# Substitutions in an antibody Fv directed at Avd

The binder covered a largely helical surface of Avd, a diversity-generating retroelement protein from Chloroflexota. On this surface, alanines, valines and a leucine lay among acidic, basic and other polar side chains. The binder was an antibody Fv of 227 residues.

Target sequence: MQESPIFTRTYDLLRWLLAATRKFPREQRFVLAARVQDAAFDVQAAITAAAQDRSHTAEHLVAADVALALLRKHLLLCHDMALLSADQYRHASELTAEVGRLLGTWRKRAGGES

Starting design: VH: QVQLQESGPGLVKPSQTLSLTCSFSGFFELLPSLATGWIRQPSGKGLEWLAHINRDDEKSYNPSLKSRLTISKDTSKNQVSLKITSVTAADTAVYFCARINKYVLIILSWGQGTLVTVSS VL: DIQMTQSTSSLSASVGDRVTITCRASQSINGDLNWYQQKPGKAVKLLIYWASTLLSGVPSRFSGSGSGTDYTLTISSLQQEDFATYFCQQGYSISITFGQGTKLEIK

Binder residues are marked HC (heavy chain) or LC (light chain), and residues without a prefix belong to the target. Numbering runs sequentially along each chain and follows no antibody scheme. All structures and outcomes were computed, not measured, so real binding may differ. Each variant was built on the best design so far and compared with it.

## LC CDR2, its framework flank and HC CDR1

LC S56->K replaced a serine that lay against target R107 and formed a backbone hydrogen bond with it. From the prediction, it would seem that the substitution left affinity much lower. The variant could not be placed reliably on the target, so its contacts were unknown. A long, positive side chain may have been unwelcome beside an arginine. The serine was kept.

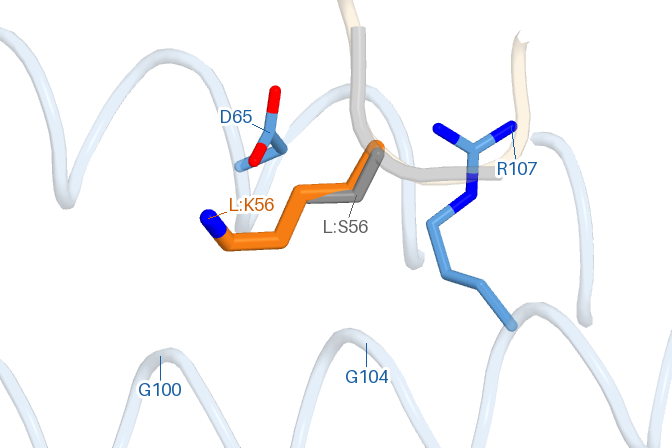
LC S56->K is shown with the old side chain in gray, the new one in orange, and target D65, G100, G104 and R107 in blue. Only one of the repeated predictions is pictured each time, with dashes for its possible hydrogen bonds; a bond that most other predictions lack is treated as absent in the text.

HC F27->L removed an aromatic ring that rested on target A49, Q52 and D53. With leucine there, the binder was expected to bind less readily, and the substitution was dropped. No dependable binding arrangement emerged. Leucine is also hydrophobic, which suggested that the size or flat face of the ring mattered on this patch.

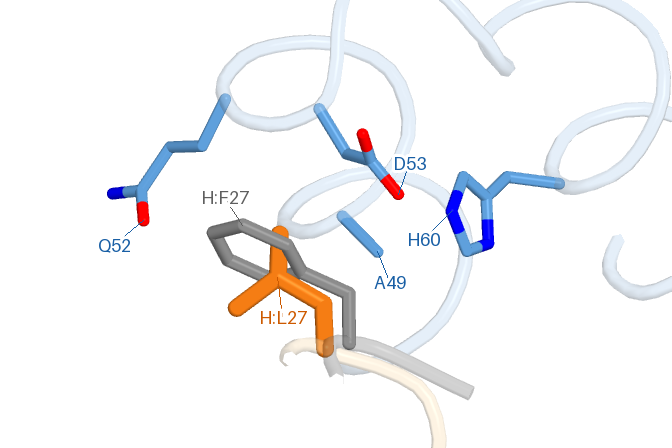
HC F27->L is shown with target A49, Q52, D53 and H60.

HC L30->F/LC Y49->E altered both chains. The leucine only grazed target A45, whereas the framework tyrosine hydrogen-bonded to D65 and lay against V66 and A69. When the pair was modeled, the complex was greatly destabilized, and neither substitution was kept. The position of the binder became uncertain. Glutamate probably brought a negative charge near D65 while giving up the nonpolar contacts of the ring, but the two substitutions were not tested separately.

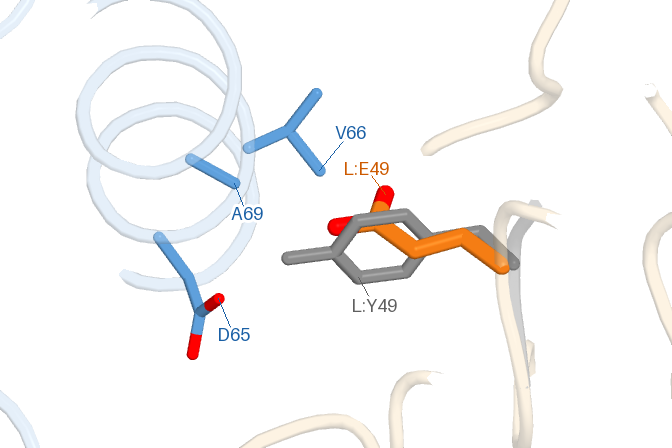
LC Y49->E is shown near target D65, V66 and A69, with the variant superimposed on the earlier design's pose.

HC L31->I exchanged a leucine in contact with target A45 and A46 for its isomer. Predicted binding stayed about where it was, and the starting design remained the best design so far. Isoleucine reached the same alanines, whose small methyl groups apparently accepted either branching pattern.

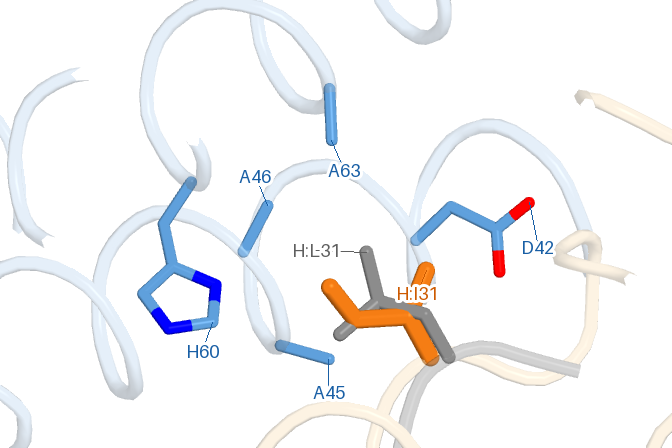
HC L31->I is shown with target D42, A45, A46, H60 and A63.

HC P32->K replaced a proline that made only marginal contact with target D42. Compared with the best design so far, this variant showed a gain in predicted affinity, and it was carried forward. The lysine formed a salt bridge with D38 and a backbone hydrogen bond to D42. Its positive charge probably suited this acidic stretch of helix. Replacing proline also frees a backbone NH and relaxes the loop, either of which may have helped.

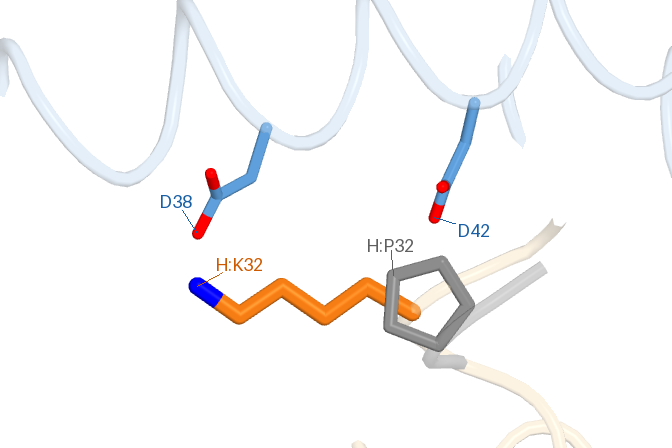
HC P32->K is shown with target D38 and D42.

## The CDR2 loops of both chains

LC W50->D, made on the design carrying HC K32, replaced a tryptophan that covered target A69, L70 and K73. The substitution appeared to leave predicted affinity lower, and it was not kept. Aspartate formed a salt bridge with K73 but did not reproduce the packing of the ring. An ion pair must compete with water, and this one probably could not repay the loss of a broad nonpolar contact.

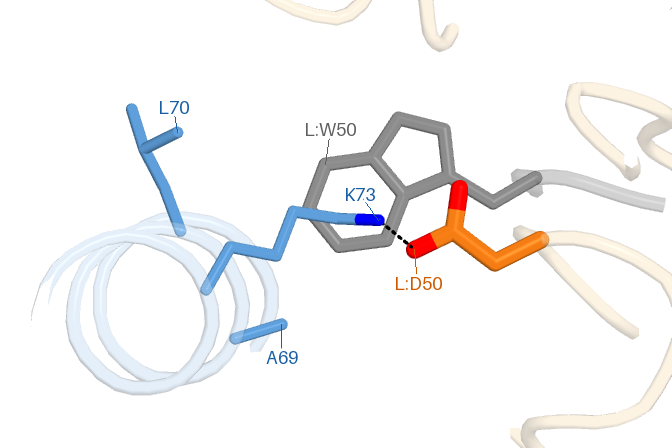
LC W50->D is shown with target A69, L70 and K73.

HC S60->N changed a CDR2 serine that had no persistent contact with the target. With asparagine in place, the binder was expected to bind much as before, so the serine stayed. Asparagine did not engage the target either, as would suit a position outside the interface.

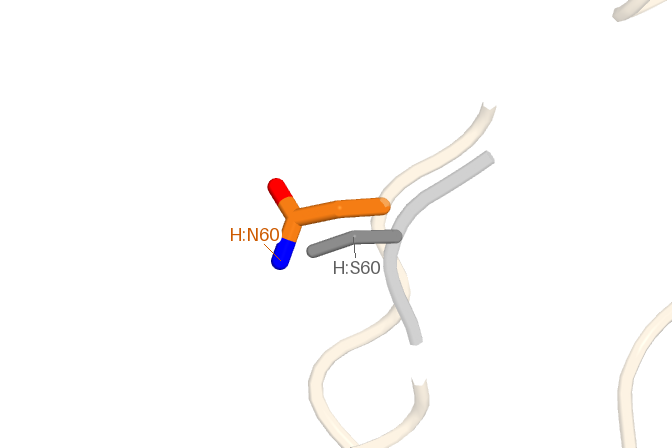
HC S60->N is shown with no target residue near enough to be drawn.

## HC CDR1 and CDR3 along the target helices

HC L31->F/HC R99->N replaced a leucine that now touched target D42 as well as A45 and A46, together with a CDR3 arginine that had no stable target contact. In the model, the pair destabilized the complex, and it was set aside. Phenylalanine still met the alanines but no longer D42, and nearby HC F28 lost its contact with target H60. The larger ring may have displaced the loop, although removing the arginine could equally have contributed.

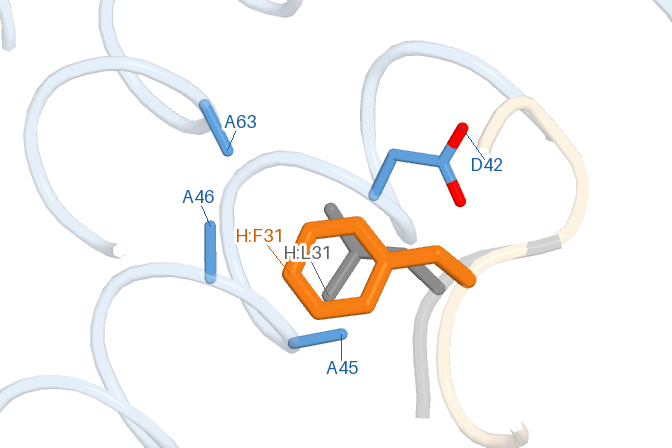
HC L31->F is shown with target D42, A45, A46 and A63.

HC S33->I replaced a serine that made both side-chain and backbone hydrogen bonds to target D42. Computed binding went down, and the serine was retained. Isoleucine kept the backbone bond and lay against D42, but it had no hydroxyl to offer the carboxylate, a likely cause of the decline. Farther away, LC W50 lost contact with L70 and LC S56 lost a backbone hydrogen bond to D65, suggesting that the Fv had shifted.

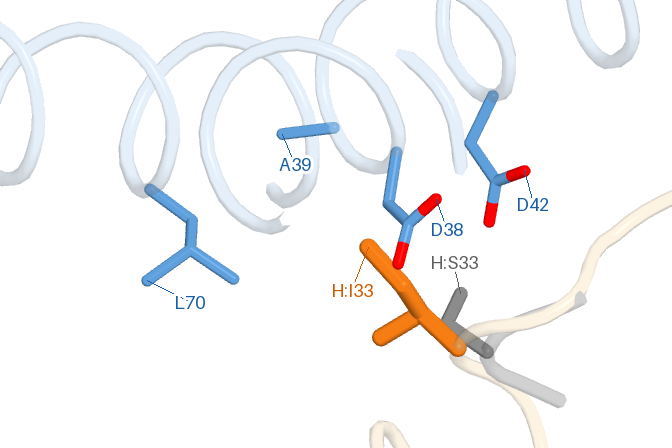
HC S33->I is shown with target D38, A39, D42 and L70.

HC S109->Y put a large aromatic residue where a CDR3 serine had rested against target E59. Relative to the best design so far, the variant lost predicted affinity and was not pursued. Tyrosine also rested against E59 and found no new partner. The contacts did not explain the loss.

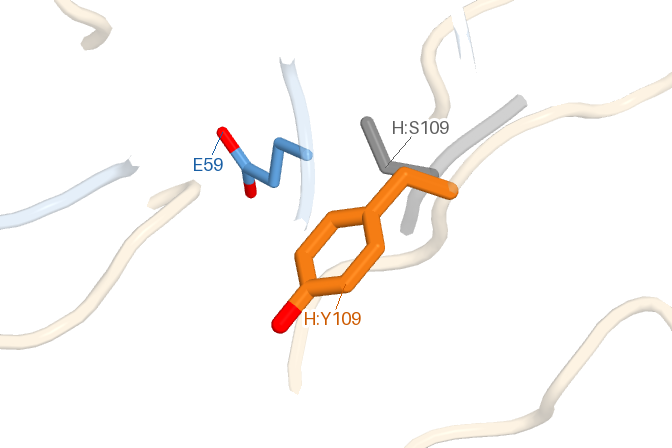
HC S109->Y is shown with target E59.

HC V104->L lengthened a CDR3 side chain that sat against target L70. It would seem that this left modeled affinity far lower, and the valine stayed. Leucine still touched L70, but LC W50 no longer did. Because both chains converged on this target residue, the longer side chain may have crowded the tryptophan away from it.

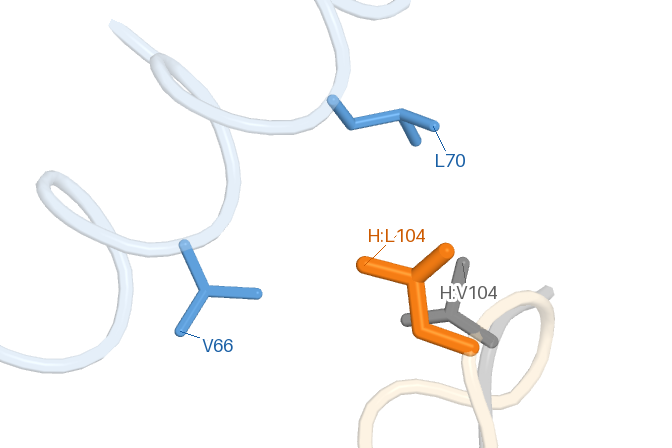
HC V104->L is shown with target V66 and L70.

HC L31->K introduced a charge in place of the leucine lying over target D42, A45 and A46. Carrying lysine, the binder was predicted to bind much less readily, and the variant was discarded. The model gave no trustworthy placement from which to read contacts. Despite the nearby acid, this position faced mainly alanines, where burying a charge would probably be costly.

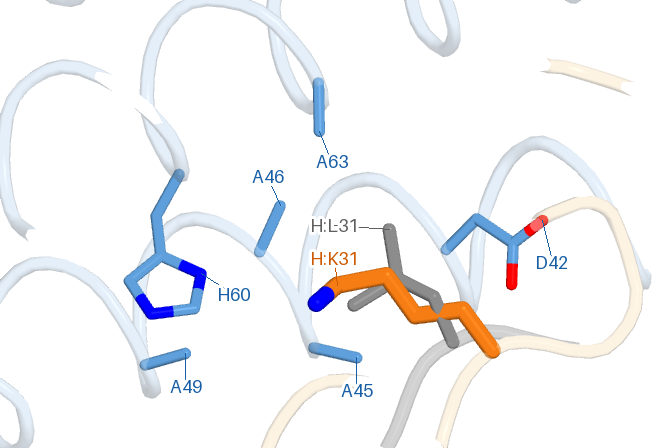
HC L31->K is shown with target D42, A45, A46, A49, H60 and A63.

HC L31->I replaced the same leucine over D42, A45 and A46, repeating an earlier substitution with HC K32 now alongside. When it was modeled, the stability of the complex was essentially unaffected, and leucine was kept. Isoleucine preserved all of these contacts. Across the variants at this position, a medium-sized aliphatic side chain seemed to be the suitable choice.

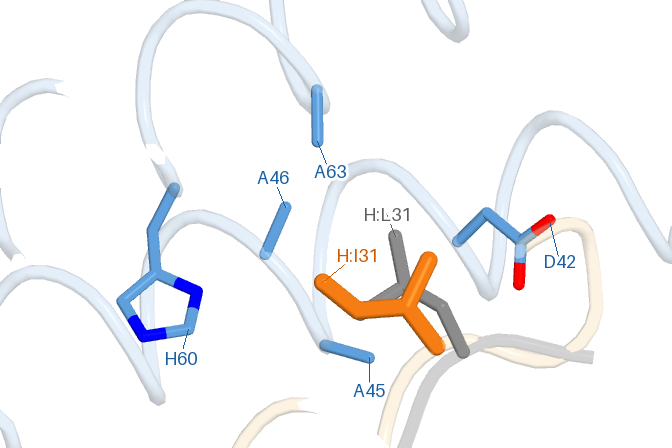
HC L31->I is shown beside target D42, A45, A46, H60 and A63.

## The CDR1 loops and LC CDR2

HC L34->A/LC N30->K changed a residue in each CDR1, neither of which touched the target consistently. Predicted binding went up sharply, and the variant became the best design so far. The new residues made no lasting target contact either. Elsewhere, however, HC R99 gained a hydrogen bond to target H60, HC I106 came against V66, and LC Y49 gained a hydrogen bond to the backbone of D65. The effect was probably indirect, perhaps through a resettling of the loops, and it could not be assigned to either substitution alone.

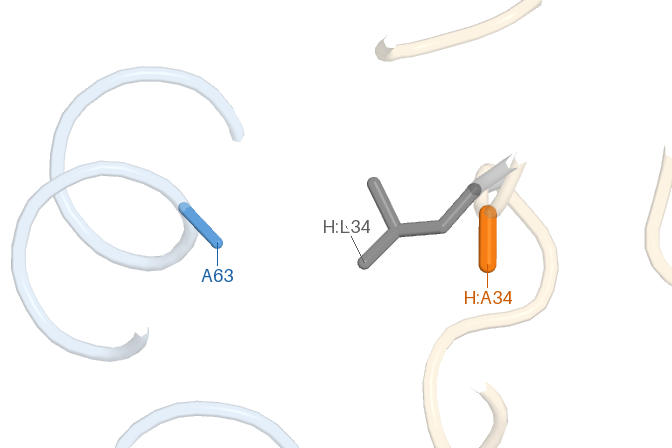
HC L34->A is shown with target A63.

LC L55->Q, made on that design, replaced a leucine nestled against target V62, D65 and R107. Compared with the best design so far, the variant showed a large loss of predicted affinity and was rejected. Glutamine only brushed A58, V62 and R107, and the contacts just gained by HC R99, HC I106 and LC Y49 disappeared. The nonpolar leucine probably helped to seat both chains in a way that a polar amide could not.

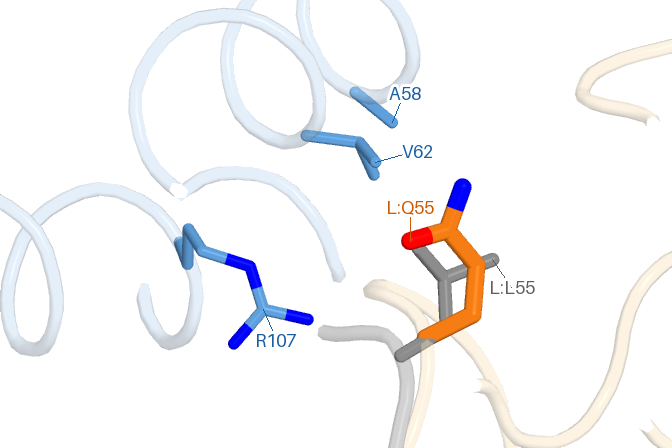
LC L55->Q is shown near target A58, V62 and R107, with the earlier binder superimposed on the new pose.

## The whole interface

The best design overall carried HC P32->K/HC L34->A/LC N30->K. It was predicted to bind far better than the starting design, and its interface was modeled with confidence.

Final design: VH: QVQLQESGPGLVKPSQTLSLTCSFSGFFELLKSAATGWIRQPSGKGLEWLAHINRDDEKSYNPSLKSRLTISKDTSKNQVSLKITSVTAADTAVYFCARINKYVLIILSWGQGTLVTVSS VL: DIQMTQSTSSLSASVGDRVTITCRASQSIKGDLNWYQQKPGKAVKLLIYWASTLLSGVPSRFSGSGSGTDYTLTISSLQQEDFATYFCQQGYSISITFGQGTKLEIK

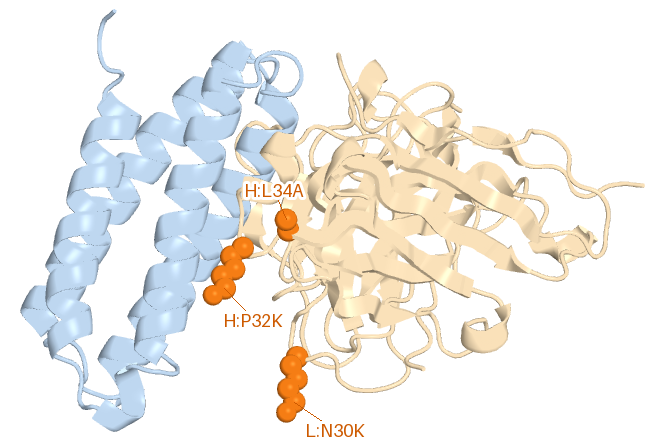
The final complex is shown with the target in pale blue, the binder in pale orange and the side chains that differ from the start as orange spheres.

The predictions favored a closely fitted nonpolar cover for the helix running from target V62 to L70, with leucine at LC 55, tryptophan at LC 50 and a compact valine at HC 104. LC Y49, HC I106 and HC L108 also lined this patch, although none was varied alone. In HC CDR1, the predictions favored an aromatic ring at HC 27 and leucine or isoleucine at HC 31. The acidic D38 and D42 were best met by polar partners, lysine at HC 32 and serine at HC 33. At the edge near D65 and R107, serine was preferred to lysine at LC 56. HC A34 and LC K30 were favored as a pair, despite lacking steady contacts of their own.

The predictions argued against charged or polar residues at the nonpolar contacts, even where a salt bridge could form. They also disfavored removing the hydroxyl that faced D42 and adding bulk at HC 104 or HC 109.